# Reading a nanobody interface, one replacement at a time

Target, zinc-binding protein (possibly one domain of it): MSTTEKPSGTPETALFVCFGGMSNVGTLTGLAGLEVMKQLGRQKACIFCLGGLPTQAPTVLKATEGAQHIITVDGCSINCARKLVEAAGFTPDRSLTLVTDCEIPKKSSFDFTEEDVQKVVRAILEALEEIEADKAAEAQTAP
Starting binder, a nanobody: QVQLQESGGGLVQAGGSLRLSCAASGNTSSILATGWYRQAPGKEREFVAAITRSGYTRYADSVKGRFTISRDNAKNTVYLQMNSLKPEDTAVYYCASGGPDYWGQGTQVTVSS

Modelled complex:
């Protein structure tokens, strides 16, 4: 019997989103992060459990160690996701702060449009694209 | 899964031009960047150029100013415009994507003196 395919391994890119839904920009990190995960598939990019870093959850730490790349997405300049990733001993390949990088003003939880969601989705996708372009430029052999 | 197919190779005189195409099929929505690589006989495969889905580009120093990479998103196709070709550009050219995890079969470019 040779037809059953085994599950994929650790996602290539770990997305850590602040998802601080007290503000629109925090809400957008979660919504856009999820949309990226849906578009690319979880093996390519997956939202990881941010709370697993300060709690030192073994499964989160091990998965984060195994990910090839890390992107943090924070709504505001407090940069909680970035700070938590760095405090756990990891270095993000890219960090986004929506108020500055997407120029979305901070407002209440649901004060955003579908255009705002797509703007953040594009920003996350562009960060991933830059990571892949960097890898392409560094590759020296082919299979 | 993604499939890549190169085309546009051929024989050209030094100083001439060629345009290579890389057509993608399959799960093309997962493609974030596409690169061109080349391998001359007896040499290691080397990076030539890359373009992201949003249009950001990278070039090897040896081809800057002579080669231009571009994309047509509607056709899922990436192009490599090669101008001012030299005999040292003779190689099999491959397109690749996904880190790269996916490779085309290659197209021969031969530049005669």
């Amino acid at each position: 019997m040779s037809t059953t395919e085994k599950p994929s391994g650790t996602p290539e890119t770990a997305l850590f989103v602040c998802f601080g839904g007290m503000s629109n920009v925090g809400t957008l990190t979660g919504l856009a992060g999820l949309e990226v995960m849906k578009q690319l598939g979880r093996q390519k990019a997956c939202i990881f459990c941010l709370g697993g870093l300060p709690t030192q959850a073994p499964t989160v730490l091990k998965a984060t160690e195994g990910a090839q790349h890390i992107i943090t997405v924070d709504g505001c300049s407090i940069n909680c996701a970035r700070k938590l990733v760095e405090a756990a001993g990891f270095t993000p390949d890219r960090s986004l702060t929506l108020v500055t990088d997407c120029e979305i003003p901070k407002k209440s939880s649901f004060d955003f449009t579908e255009e705002d969601v797509q703007k953040v989705v594009r920003a996350i996708l562009e960060a991933l694209e830059e990571i892949e372009a960097d890898k392409a430029a560094e590759a020296q052999t082919a299979p | 899964q993604v499939q890549l197919q190169e085309s546009g190779g051929g024989l050209v005189q030094a100083g001439g031009s060629l345009r290579l195409s890389c057509a993608a099929s399959g799960n093309t929505s997962s493609i974030l960047a596409t690169g061109w690589y080349r391998q001359a006989p007896g040499k290691e495969r080397e990076f030539v150029a890359a373009i992201t889905r949003s249009g950001y580009t990278r070039y090897a120093d040896s081809v800057k100013g002579r080669f231009t990479i571009s994309r047509d998103n509607a056709k899922n196709t990436v192009y490599l415009q090669m101008n001012s070709l030299k005999p040292e550009d003779t190689a099999v050219y491959y397109c690749a994507s996904g880190g790269p995890d996916y490779w085309g079969q290659g197209t021969q470019v031969t530049v005669s003196s």

Everything said here about structure or binding is a model's output; none of it has been measured. Residues are numbered sequentially along each chain shown, not by an antibody scheme.

The site is mostly one target helix, running from Leu125 to Ala137 and rich in acidic residues: Glu126, Glu129, Glu130, Glu132 and Asp134. Gln39, Leu40 and Lys44 line one side, Glu12 sits nearby, and a loop from Ala139 to Pro143 closes the other end.

In the starting design, binder CDR1 places Leu32 against target Leu40, Leu128, Glu129 and Glu132. In CDR2, Arg53 and Arg58 form salt bridges with Glu129 and Asp134, while Ser54 hydrogen-bonds to Glu129. In CDR3, Pro100 touches Ala139, and Asp101 lies uncomfortably close to Glu12, which has the same charge. Framework residues Tyr37, Arg45, Phe47 and Trp103 cover the helix end and the loop beyond. Each mutant below is compared with the incumbent, the best design so far.

## 1. S29G + S30P + G98H

Characterise the effect of S29G + S30P + G98H on binding to the target.

Binding is predicted to suffer, so the starting design remains the incumbent. Ser29 and Ser30 in CDR1 only graze the target, near Gln39, Leu40 and Lys44, and Gly98 in CDR3 lies lightly by Lys44 and Glu132. The model finds no reliable placement for the mutant, so its new contacts can't be read. With three replacements together, none can be singled out for blame.

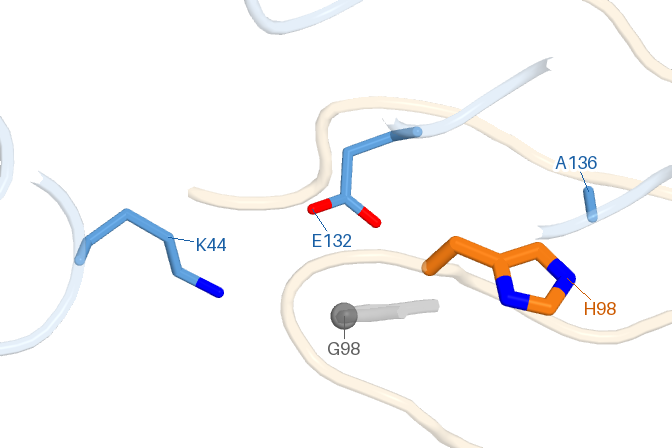
Close-up of G98H, with the old side chain in gray, the new one in orange and target residues Lys44, Glu132 and Ala136 in blue. Here and below, any dashes link polar atoms that lie close in one sampled model; some don't hold up in repeat predictions, and the text doesn't count them.

## 2. S29P + S30G + S54R

Would the S29P + S30G + S54R mutant bind the target less well than the incumbent?

Yes, less well, according to the model, and the incumbent stays. The two CDR1 serines give up only slight contacts. Ser54 in CDR2 has more to lose: its backbone and side chain both hydrogen-bond to target Glu129. No trustworthy pose emerges for the mutant, so whether Arg54 finds an acidic partner is unknown, and the three effects can't be separated.

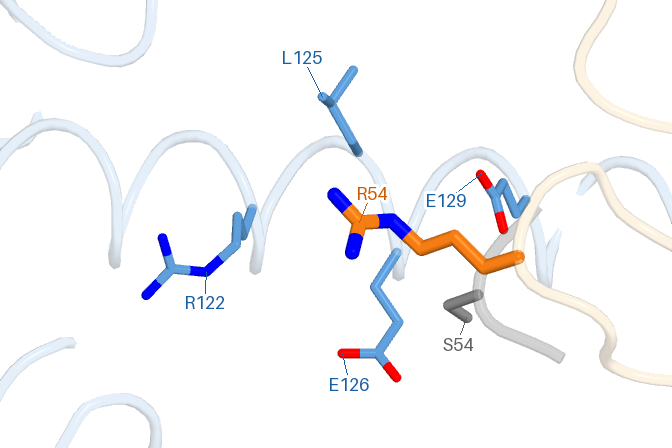
Close-up of S54R beside target residues Arg122, Leu125, Glu126 and Glu129.

## 3. P100Q

Is the P100Q mutant worth pursuing for binding?

Yes, it is predicted to bind better, and it becomes the incumbent. Residue 100 is in CDR3, facing the loop after the target's helix. Pro100 rests against Ala139, and so does Gln100. The listed contacts therefore don't explain the gain.

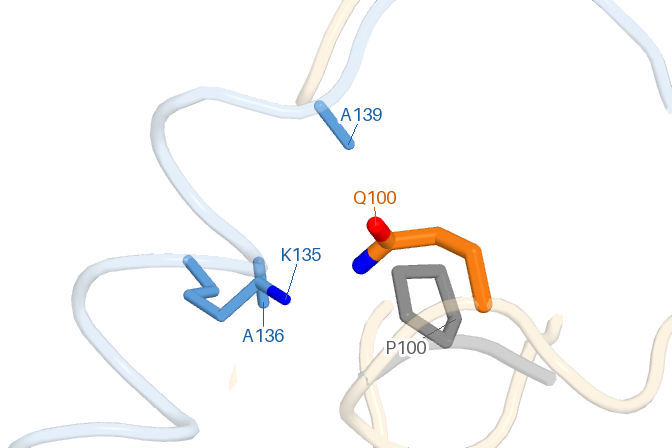
Close-up of P100Q beside target residues Lys135, Ala136 and Ala139.

## 4. G98R

Compared with the incumbent, has the G98R mutant improved binding to the target?

No, predicted binding declines sharply, and the P100Q design stays the incumbent. Gly98 has only light contact with target Lys44 and Glu132. Arginine might seem suited to an acidic helix, yet the model can't place this mutant with confidence. A likely reason is size: a long side chain replaces no side chain at all, close to the helix.

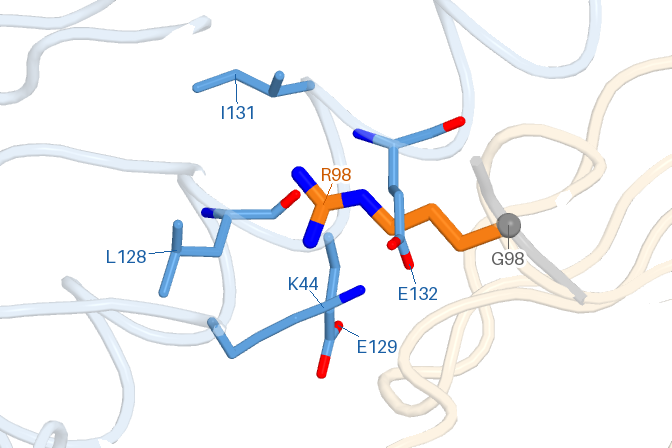
Close-up of G98R, the mutant laid onto the earlier design's pose, beside target residues Lys44, Leu128, Glu129, Ile131 and Glu132.

## 5. G99N

How would G99N change the interaction with the target?

It is expected to strengthen it, and the mutant becomes the incumbent. Gly99, next along CDR3, makes only slight contact with target Glu132. Asn99 lies firmly against Glu132 and hydrogen-bonds to Glu12. The gain plausibly comes from a polar, uncharged side chain that can bond to an acidic residue without adding another negative charge.

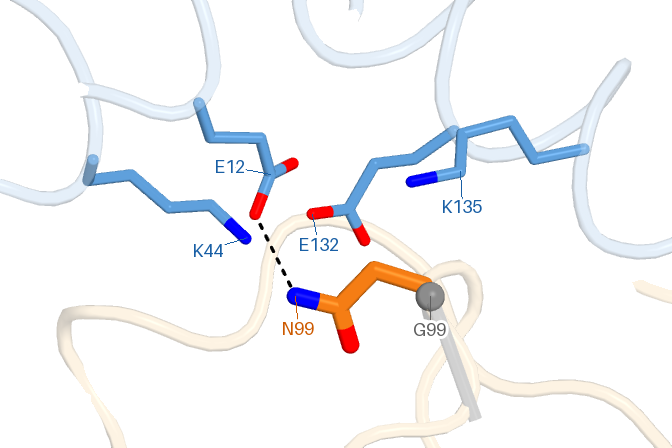
Close-up of G99N beside target residues Glu12, Lys44, Glu132 and Lys135.

## 6. L32M

A colleague thinks the L32M mutant binds the target more poorly than the incumbent. Is that true?

Not according to the model, which finds binding comparable; the incumbent is kept. Leu32 in CDR1 nestles among target Leu40, Lys44, Leu128, Glu129 and Glu132. Met32 keeps all of these except Lys44, which neighboring Ser30 now contacts, also bonding to it through its backbone. Methionine is also hydrophobic and of similar size, which probably explains the near tie.

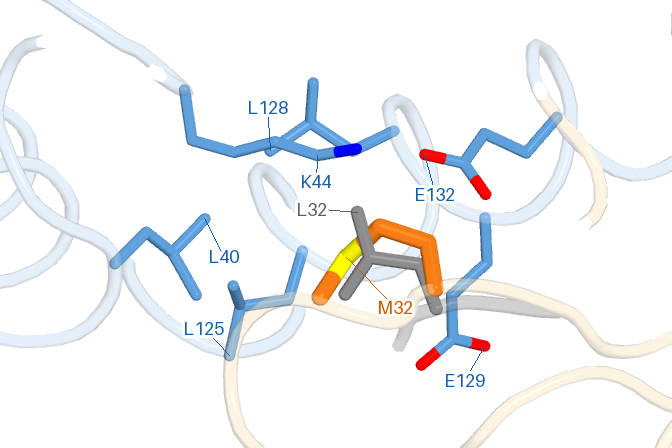
Close-up of L32M beside target residues Leu40, Lys44, Leu125, Leu128, Glu129 and Glu132.

## 7. R53E + Y56H + G98Y

Characterise the effect of R53E + Y56H + G98Y on binding to the target.

Binding is predicted to suffer badly, and the incumbent stays. In CDR2, Arg53 forms a salt bridge with target Glu129 and Tyr56 lies against Ala133; in CDR3, Gly98 lightly touches Glu132, Lys135 and Ala136. The mutant has no dependable pose. R53E would set a negative charge where a positive one met Glu129, a probable handicap, but the trial can't apportion the loss.

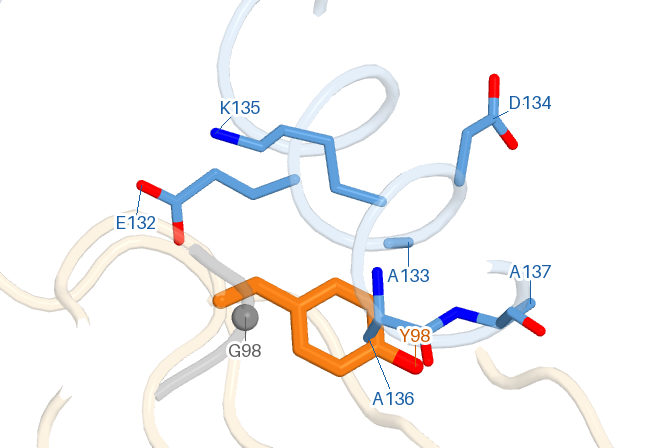
Close-up of G98Y, the mutant laid onto the earlier design's pose, beside target residues Glu132 to Ala137.

## 8. G98A

Would the G98A mutant bind the target less well than the incumbent?

No, it is predicted to bind better, and it takes over as the incumbent. Gly98's faint touches give way to closer contact between Ala98 and target Glu132. Elsewhere, Tyr56 gains a hydrogen bond to Asp134 and contact with Glu130, and Ala50 meets Ala133. In exchange, Tyr37 loses its bond to the backbone of Ala136, Ala33 its contact with Glu132, and Gln100 its contact with Ala139. Alanine may succeed here because it adds so little bulk.

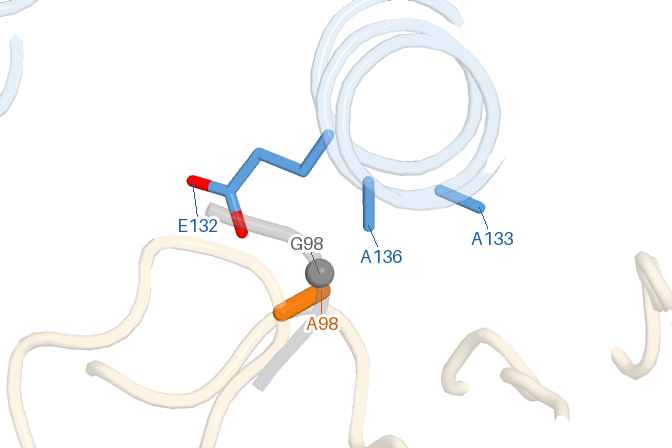
Close-up of G98A beside target residues Glu132, Ala133 and Ala136.

## 9. T52S

Is the T52S mutant worth pursuing for binding?

No, it is predicted to bind worse, and the incumbent stays. Thr52 in CDR2 sits against target Glu129, and Ser52 does the same. The only listed loss is at a distance, where Leu32 no longer touches Leu40. Serine's smaller side chain may fill the spot less well, though the contacts give little direct support.

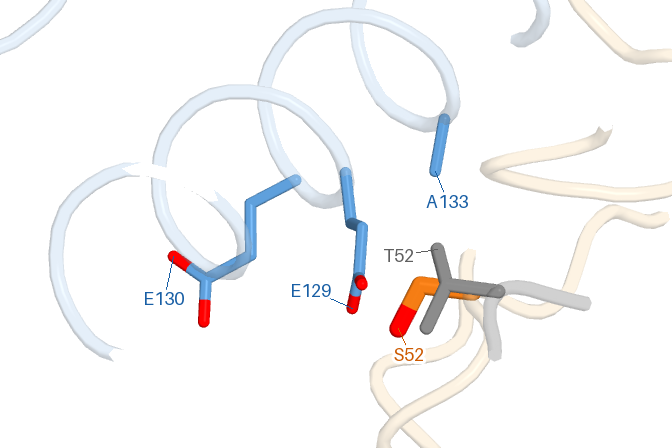
Close-up of T52S beside target residues Glu129, Glu130 and Ala133.

## 10. A98W

Compared with the incumbent, has the A98W mutant improved binding to the target?

No, predicted binding falls steeply, and the incumbent is unchanged. Ala98 fits against target Glu132, whereas the mutant has no pose worth trusting. Tryptophan is the largest side chain, and this spot near the helix probably lacks room for it.

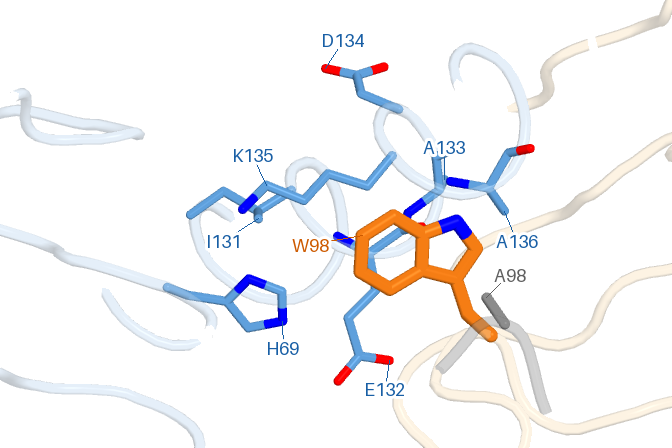
Close-up of A98W, the mutant laid onto the earlier design's pose, beside target residues His69 and Ile131 to Ala136.

## 11. R58H

How would R58H change the interaction with the target?

It is expected to weaken it greatly, so the incumbent stays. Arg58 in CDR2 forms a salt bridge with target Asp134 and lies along Ala133 and Ala137. The mutant yields no reliable pose. Histidine is shorter and mostly uncharged at neutral pH, so it is probably a poor substitute in that salt bridge.

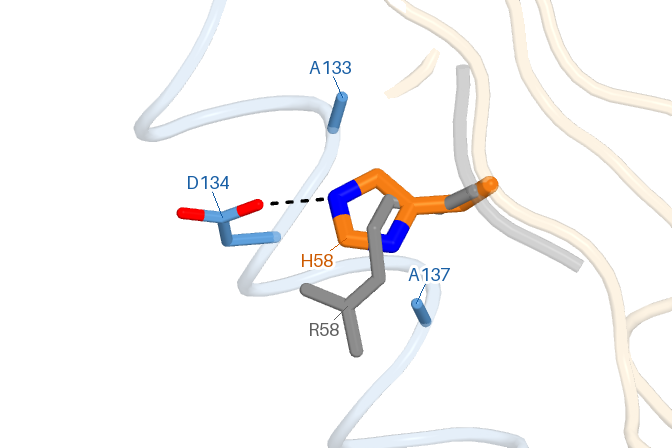
Close-up of R58H beside target residues Ala133, Asp134 and Ala137.

## 12. N99G

A colleague thinks the N99G mutant binds the target more poorly than the incumbent. Is that true?

Yes, the model agrees, and by a wide margin; the incumbent stays. Asn99 hydrogen-bonds to target Glu12 and rests against Glu132. Glycine has no side chain to do either, which likely accounts for the loss, although the mutant's own pose is too uncertain to inspect.

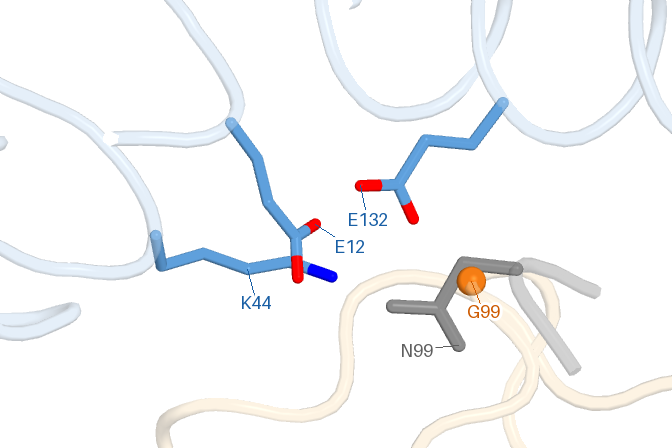
Close-up of N99G beside target residues Glu12, Lys44 and Glu132.

## 13. S30I + T52S + A98G

Characterise the effect of S30I + T52S + A98G on binding to the target.

Binding is predicted to improve, and this mutant becomes the incumbent. Ile30 now meets target Leu40 and bonds to Lys44 through its backbone. Ser52 keeps the contact with Glu129. Gly98 makes backbone hydrogen bonds to Glu132 and Ala136, and the backbones of Leu32 and Ala33 also bond to Glu132. Some contacts go: Ala50 and Arg58 leave Ala133, and Ser54 loses its backbone bond to Glu129. A hydrophobic residue facing Leu40 is a plausible help, but the credit belongs to the trio.

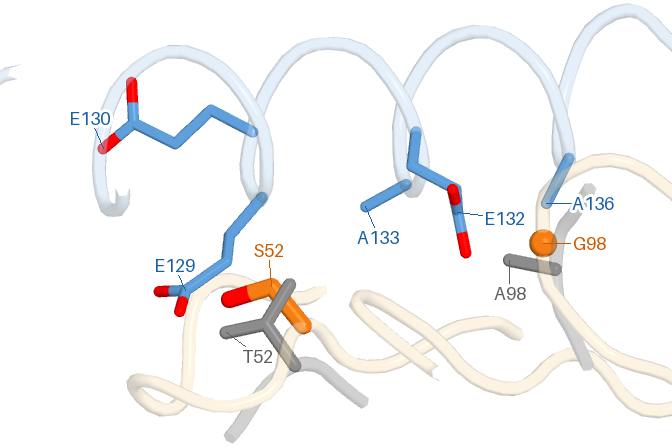
Close-up of A98G and T52S beside target residues Glu129, Glu130, Glu132, Ala133 and Ala136.

## 14. L32V

Would the L32V mutant bind the target less well than the incumbent?

Yes, far less well by the model's estimate, and the incumbent stays. Leu32 touches target Leu40, Lys44, Leu128, Glu129 and Glu132, and its backbone bonds to Glu132. The mutant has no confident placement. Valine is hydrophobic too but shorter, so it probably fills this pocket poorly.

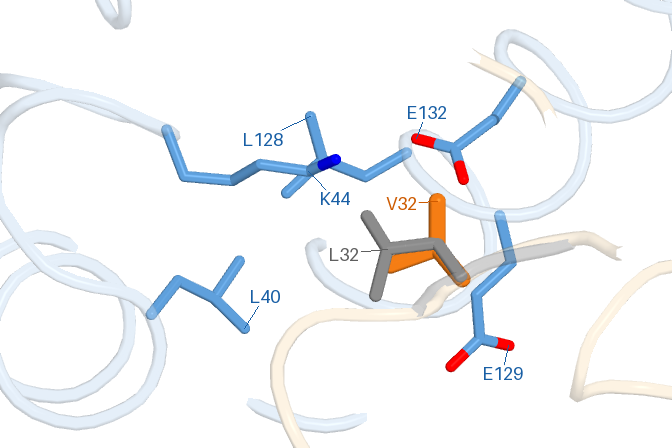
Close-up of L32V, the mutant laid onto the earlier design's pose, beside target residues Leu40, Lys44, Leu128, Glu129 and Glu132.

## 15. S54N

Is the S54N mutant worth pursuing for binding?

Not for binding, which is predicted to be unchanged; the incumbent is kept. Ser54 hydrogen-bonds to target Glu129. Asn54 instead bonds to Glu130 and lies against Glu126 and Glu129. Both are small, polar and uncharged, and one set of contacts seems to make up for the other.

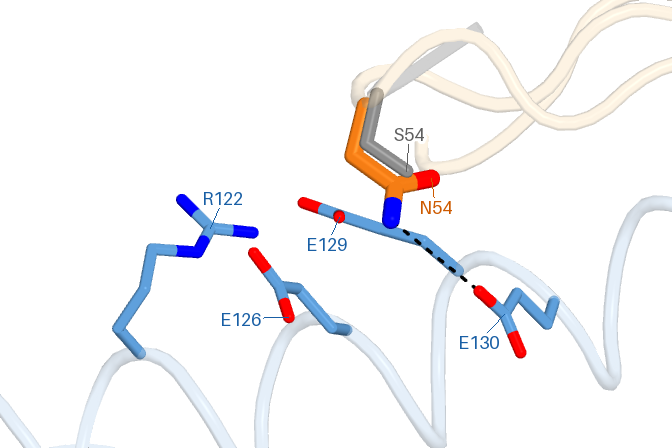
Close-up of S54N beside target residues Arg122, Glu126, Glu129 and Glu130.

## The final design

The best design is the mutant from trial 13. It differs from the start by S30I, T52S, G99N and P100Q, and is predicted to bind far better.

Final binder: QVQLQESGGGLVQAGGSLRLSCAASGNTSIILATGWYRQAPGKEREFVAAISRSGYTRYADSVKGRFTISRDNAKNTVYLQMNSLKPEDTAVYYCASGNQDYWGQGTQVTVSS

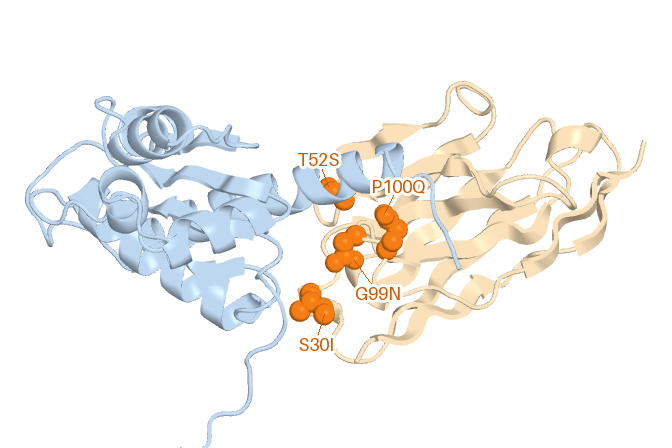
The whole final complex, with the target in pale blue, the binder in pale orange and the side chains that differ from the start as orange spheres.

## What this target wants from a binder

The predictions favor a binder that matches the acidic helix with well-placed polar and positive groups, and fills the greasy patch beside it. Position 32 needs a hydrophobic side chain of leucine's or methionine's length; valine falls short. Ile30 looks useful against Leu40, though it was tested only in company.

Arg58 is worth keeping for Asp134. Arg53 pairs with Glu129 in the same way, but its replacement was never tried alone. Position 54 accepts serine or asparagine, and position 99 favors asparagine over glycine in both direct comparisons. Gln100 is preferred to proline for reasons the contacts don't show.

Position 98 should stay small. Glycine and alanine each appear in successful designs, arginine and tryptophan fail badly alone, and histidine and tyrosine appear only in failing combinations. Position 52 depends on its surroundings: serine loses to threonine alone, yet belongs to the winning trio.

Above all, avoid bulk at 98 and be wary of adding negative charge facing the helix. Asp101, still close to Glu12 in the final design, is an untested place to look next.